The target is shikimate kinase from Bacillaceae.

Target sequence: MATSIDETILLTGFMGSGKTMIGEALAKKLNKPFADIDKIIEEKEGMPIKDIFKKEGEAAFRAKEKAEITNYLTGANVENAVVSVGGGAFLQEDIRDLCMENATVVFLHISWQAWLDRMDMLVATRPVLHGKTISEIRSLYEERQAIYARHHLKITVDGLDPEEASGKIITAF

Starting minibinder sequence: DEEDENSDEEQDELARTLVALLINMPDSDAIEMLELLKIFMSPSVLRKLRERLQEEAENGDEAAADVYEFFQYIMR

Co-folded model of the target and the binder:
Amino acid sequence: MATSIDETILLTGFMGSGKTMIGEALAKKLNKPFADIDKIIEEKEGMPIKDIFKKEGEAAFRAKEKAEITNYLTGANVENAVVSVGGGAFLQEDIRDLCMENATVVFLHISWQAWLDRMDMLVATRPVLHGKTISEIRSLYEERQAIYARHHLKITVDGLDPEEASGKIITAF
Amino acid sequence: DEEDENSDEEQDELARTLVALLINMPDSDAIEMLELLKIFMSPSVLRKLRERLQEEAENGDEAAADVYEFFQYIMR
Repeated sequence: MATSIDETILLTGFMGSGKTMIGEALAKKLNKPFADIDKIIEEKEGMPIKDIFKKEGEAAFRAKEKAEITNYLTGANVENAVVSVGGGAFLQEDIRDLCMENATVVFLHISWQAWLDRMDMLVATRPVLHGKTISEIRSLYEERQAIYARHHLKITVDGLDPEEASGKIITAF
Repeated sequence: DEEDENSDEEQDELARTLVALLINMPDSDAIEMLELLKIFMSPSVLRKLRERLQEEAENGDEAAADVYEFFQYIMR
């Protein structure tokens, strides 16, 4: 019931898991709107997130984020979509409850090694392969994994590009 | 033992790595990582990170300027 492909699909995952690119590819395959909550906030405010932080601060941005997620999931005129949320939003228990109740929550799981591989591609260097540095960053990764236990579907994206990952999500329904 | 004790060189290397990661992430991911760093990194590592972000921003790196602004608001 909660895993109908025709309902709103919400993507969560650790930073670097590809939420936005996979979400765009998925929405295109499903002929659904794609909603990037951060982009929607920027459009409504008429400014980039950095300027919202500068003008109004972090607490104001988080309040806008929560309001927008709530409106998108429960609003009267919102069509079923593929939605990606900023990682910080999913840390809030009431946001997690709202997502679990009003969408199919898909956790985009990336293993530690696959995450390192992606970071190497992004930074064009080998920044994470030194003693305490790799240990410290891994601790950040592991701390966040417990939050993503709240999901309906878990999709491992290791080694997949956005087209492959979005196809895998569709198959899992 | 001191749980958080790293040599100054190790702290600087960690700060360099964190800058490279942060400036190559989408804004929402960078903000999430900064929130984790606030909780888990030592004040000395965070100070080195701030200084490096500021330096990169002053050298014209726009992504570093964005991350530096996020850092300033998250860490206060």

Every structure and binding outcome here comes from computation rather than experiment.

## Design 1

Q: Would I74->V likely compromise the binder's hold on the target?

A: Unlikely; the predicted hold stays about the same. Isoleucine rests on target F53, while valine only grazes target F53 and E58, suggesting that this contact matters little. The starting sequence remains the baseline.

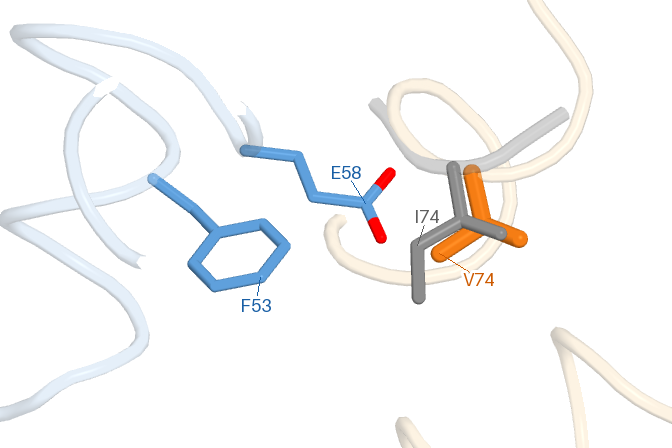
I74->V near target F53 and E58, with the old side chain gray, the new one orange and target residues blue. The close-ups each come from a single predicted structure, whose polar contacts are dashed; only those that persist from model to model count as bonds in the text.

## Design 2

Q: What's the predicted effect of E35->H on binding?

A: Positive. In binder helix 2, glutamate forms a salt bridge with target R62 but sits near the like-charged target E58. Histidine instead touches and hydrogen-bonds to E58. Relieving the repulsion probably outweighs losing the bridge, and H35 joins the baseline.

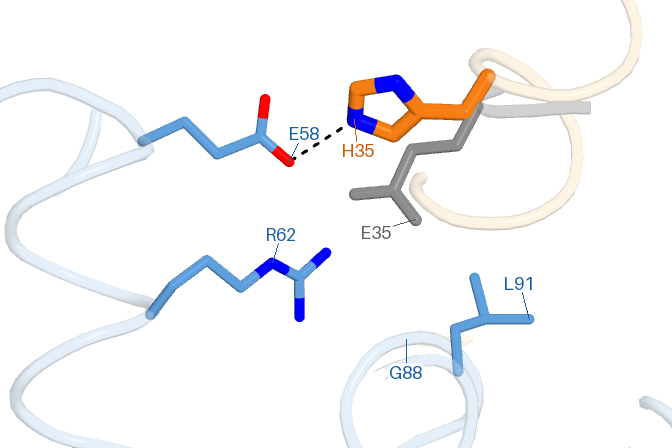
E35->H beside target E58 and R62.

## Design 3

Q: Would you expect F40->V/Y73->Q to help the binder engage the target?

A: Yes, it is predicted to help. Valine keeps phenylalanine's contacts with target L140 and E143 and adds target S139. In helix 4, glutamine lies against target F53 as tyrosine does, and hydrogen-bonds to its backbone. Both substitutions carry forward, though neither can be credited alone.

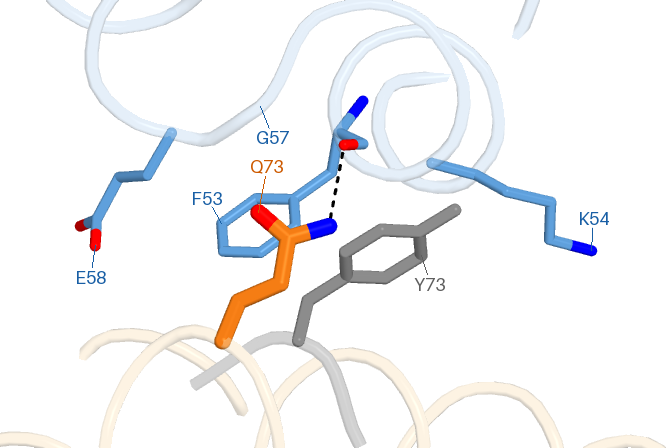
Y73->Q near target F53 and K54.

## Design 4

Q: Can you tell me if I31->M/L36->F compromises binding?

A: Yes, predicted binding is badly compromised. Methionine retains target F53 and adds target F61. Position 36 leaves target F14, E143 and R144 for target M15, E136, I137 and L140, and the binder shifts. The ring may be too bulky for leucine's site, though methionine could also contribute. The baseline stands.

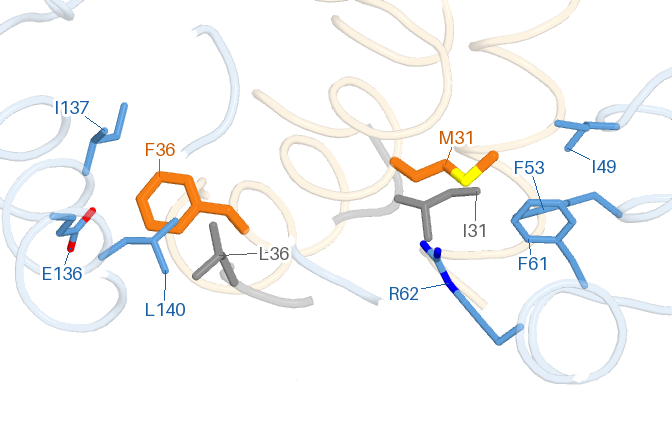
I31->M/L36->F among target F53, F61, E136, I137 and L140.

## Design 5

Q: Would D27->E/M33->Q likely loosen the binder's hold?

A: Yes, the predicted hold is far weaker. In the baseline, binder D27 touches target I49 and K50 and bonds to the latter's backbone, while binder M33 lies against target M15 and L140. The variant cannot be placed reliably, so its contacts are unknown. A polar amide may suit that greasy patch poorly, but the substitutions are not separated. Neither is kept.

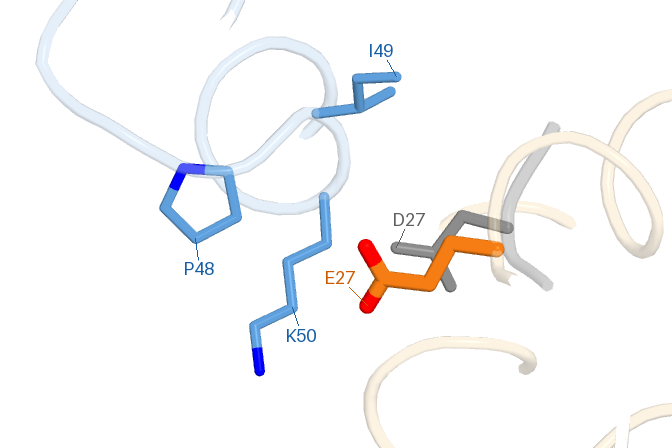
D27->E near target P48, I49 and K50.

## Design 6

Q: How is D1->E/E13->W predicted to affect binding?

A: Neutrally. Position 1 has no lasting contact either way. In helix 1, tryptophan preserves glutamate's hydrogen bond to target H130 and also reaches target V128 and T133. The broader contact brings no evident gain, so the baseline stays.

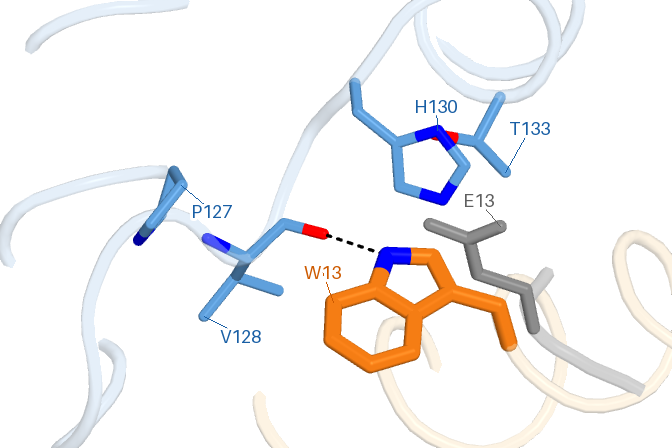
E13->W beside target V128, H130 and T133.

## Design 7

Q: Would you expect S28->Y/M33->V to help engagement?

A: No, it is expected to hinder it. Tyrosine touches target D38 but lacks serine's hydrogen bond to it. Valine keeps target M15 but, unlike methionine, falls short of target L140. Either loss could matter, and both substitutions are dropped.

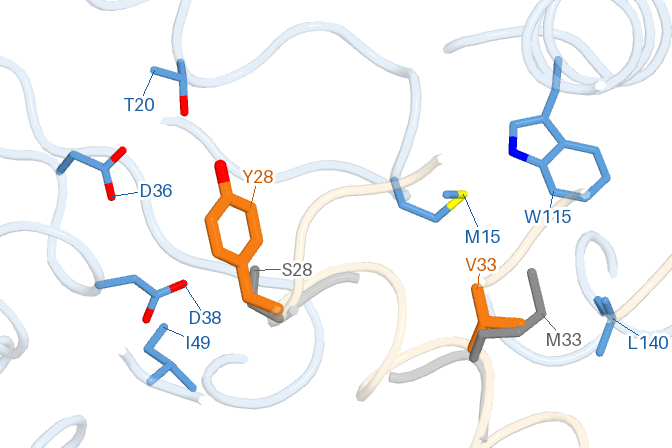
S28->Y/M33->V near target M15, D38 and L140.

## Design 8

Q: Does E10->D compromise binding?

A: No, predicted binding is intact and about the same. Both acids form a salt bridge from helix 1 to target K132, so side-chain length seems unimportant here. The baseline keeps E10.

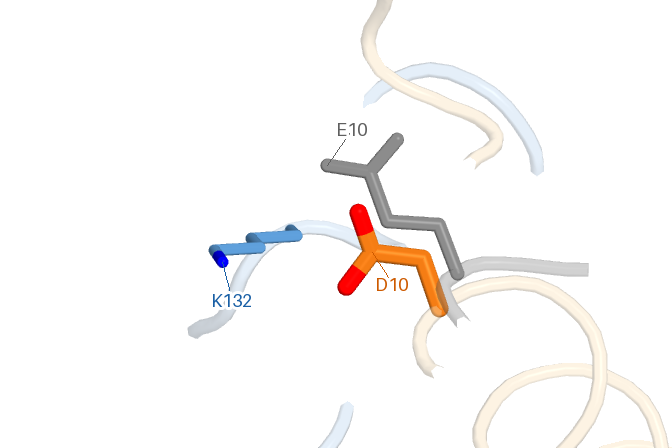
E10->D beside target K132.

## Design 9

Q: Would N24->R/L37->E likely compromise the hold on the target?

A: Unlikely; the hold is predicted to tighten. Arginine extends asparagine's contact with target L122 to target V123, perhaps through its longer reach. Glutamate touches target L140 just as leucine does. Elsewhere, binder E69 meets target K54. The gain belongs to the pair, and both enter the baseline.

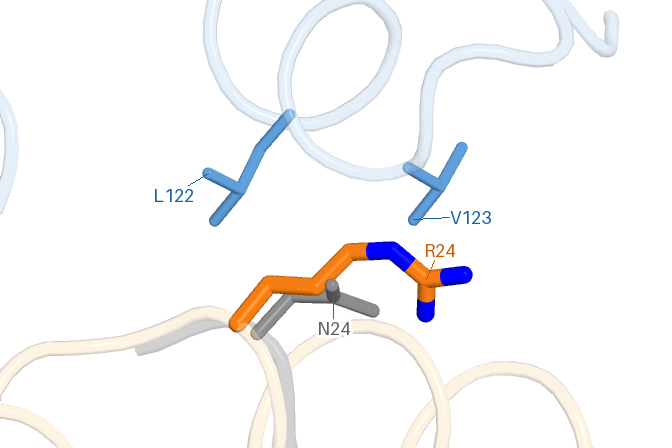
N24->R beside target L122 and V123.

## Design 10

Q: What's the computed effect of E13->N/F70->M on binding?

A: Neutral. Position 13 goes from brushing target T133 to having no stable partner. Methionine covers target K50 and F53 as phenylalanine does, suggesting that a ring is not essential there. The baseline is unchanged.

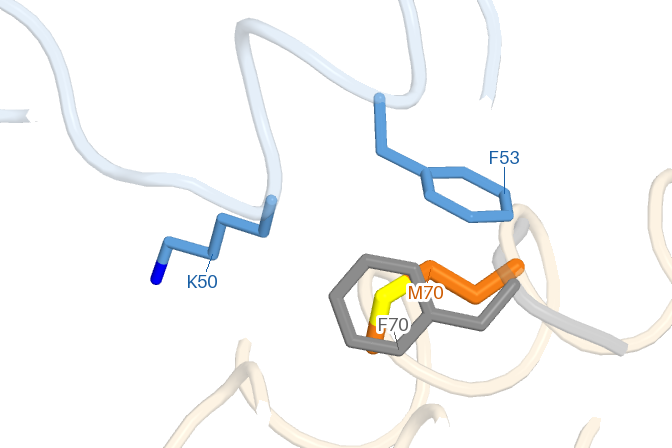
F70->M against target K50 and F53.

## Design 11

Q: Should D27->P/Q73->Y help the binder engage?

A: No, modelled engagement worsens. Proline keeps target I49 but loses target K50, including the backbone hydrogen bond. Tyrosine stays on target F53 without glutamine's backbone bond. These losses may outweigh removing an acid near target E42. Neither substitution is kept.

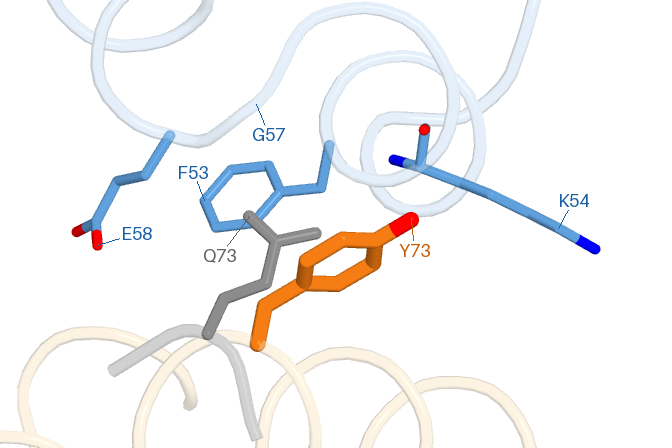
Q73->Y near target F53 and K54.

## Design 12

Q: Can you tell me if H35->E/E37->L compromises binding?

A: Yes, predicted binding falls sharply. Position 37 touches target L140 either way. Glutamate at 35 gains salt bridges with target R62 and R144, but trades histidine's hydrogen bond to target E58 for a like-charge encounter. Design 2 supports that trade as a cause, although both reversions may contribute. The baseline retains H35 and E37.

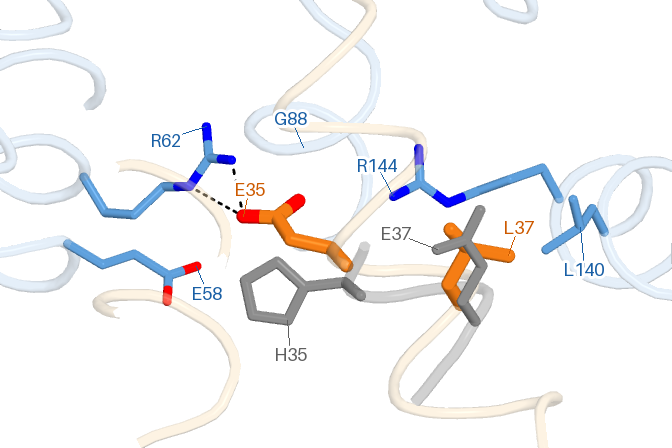
H35->E/E37->L among target E58, R62, L140 and R144.

## Design 13

Q: Would R24->V likely weaken the binder's hold?

A: Yes, the modelled hold weakens. Both side chains touch target L122 and V123, so the local contacts do not explain it. Farther away, binder D27 loses packing against target K50, and binder I39 leaves target E143. R24 stays in the baseline.

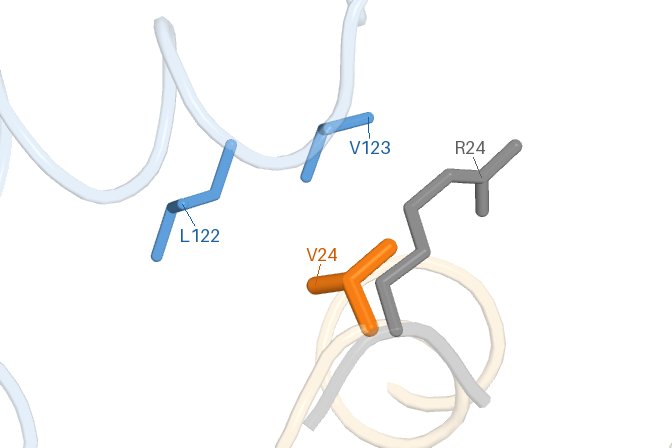
R24->V beside target L122 and V123.

## Design 14

Q: What's the expected effect of E2->N on binding?

A: Neutral. Neither residue settles against the target from the binder's N-terminal loop, which probably explains the indifference. The baseline stands.

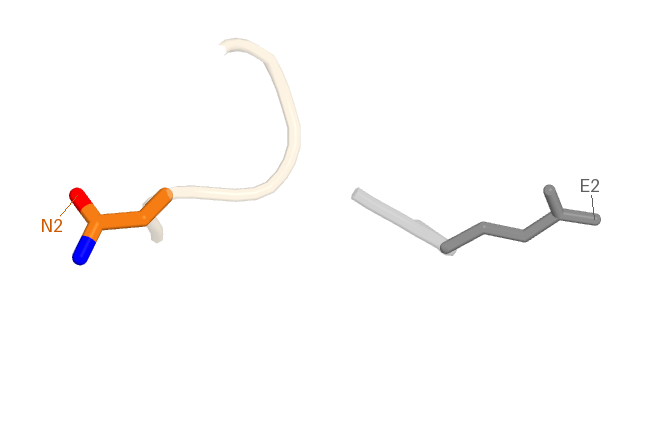
E2->N, with the old binder laid onto the new pose and no target residue near enough to draw.

## Design 15

Q: Would you expect L18->Y/E32->Q to help engagement?

A: No, it is predicted to hinder it greatly. Tyrosine settles against target I137 and L140, which leucine only skims. Glutamine bonds to the backbone of target G87 but gives up glutamate's salt bridge with target R144 and contact with target M15. The lost charge is a plausible cause, though tyrosine's bulk cannot be excluded. Both are dropped.

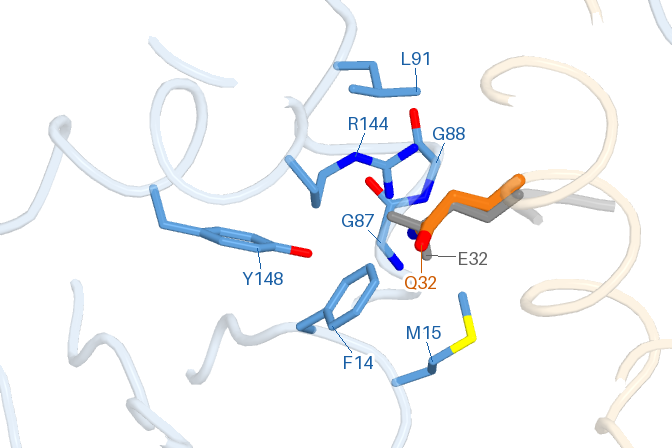
E32->Q among target M15, G87 and R144.

## Design 16

Q: Does D27->A compromise binding?

A: It doesn't; it strengthens predicted binding. Alanine still touches target K50, while giving up the backbone hydrogen bond and the contact with target I49. It also removes a negative charge near target E42, which probably more than repays those losses. A27 joins the baseline.

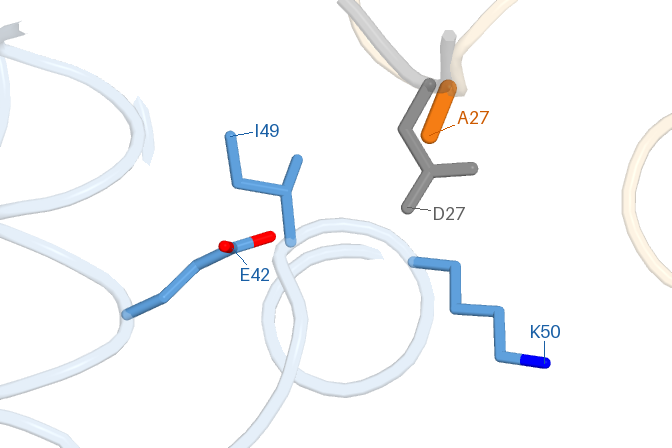
D27->A near target E42, I49 and K50.

## Design 17

Q: Would A27->Q/E32->K likely compromise the binder's hold?

A: Yes, the predicted hold suffers severely. In the baseline, binder A27 touches target K50, and binder E32 pairs with target R144 beside target M15 and G87. No dependable arrangement emerges for the variant. Lysine would plausibly repel that arginine, but glutamine's share is unknown. Neither is kept.

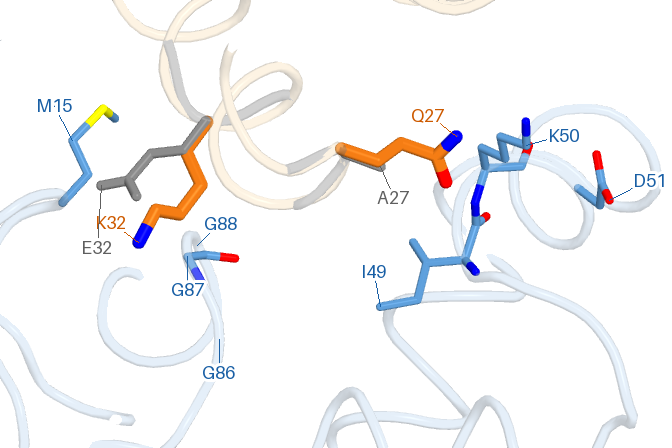
A27->Q/E32->K laid onto the earlier design's pose, near target M15, K50 and G87.

## What the predictions favor

The best design is Design 16, which carries N24->R/D27->A/E35->H/L37->E/F40->V/Y73->Q. Its interface is confidently modelled, and it is predicted to bind far better than the start.

Final sequence: DEEDENSDEEQDELARTLVALLIRMPASDAIEMLHLEKIVMSPSVLRKLRERLQEEAENGDEAAADVYEFFQQIMR

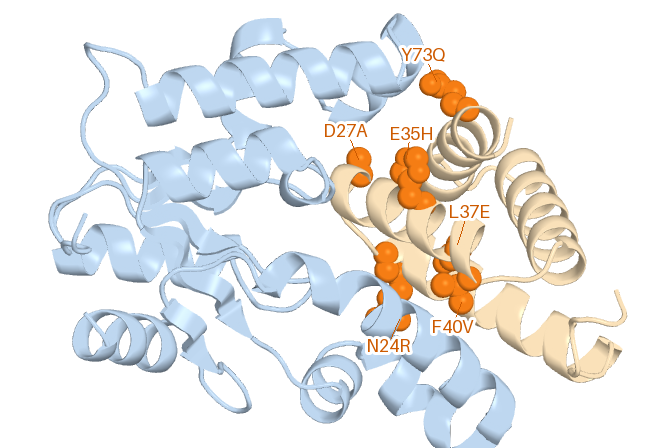
The final complex, with the target pale blue, the binder pale orange and side chains that differ from the start as orange spheres.

Binder helix 2 carries much of the interface. The clearest preferences, each isolated by a single substitution, are histidine at 35 beside target E58 and alanine at 27 beside target K50. Both replace an acid near a target acid. Paired substitutions more tentatively favor glutamate at 32 for target R144, serine at 28 for target D38, methionine at 33 for target M15 and L140, leucine at 36 for target F14, and glutamate at 37 and valine at 40 against target L140.

On the flanking helices, the predictions favor arginine over valine at 24 and, less certainly, glutamine at 73 to bond with the backbone of target F53. They accept either acid at 10, phenylalanine or methionine at 70, and isoleucine or valine at 74.

They discourage acids at binder positions 27 and 35, even when those acids make hydrogen bonds or salt bridges. On the evidence of pairs, they also discourage removing or reversing the charge at 32, placing aromatic rings at 28 or 36, and making 33 shorter or polar.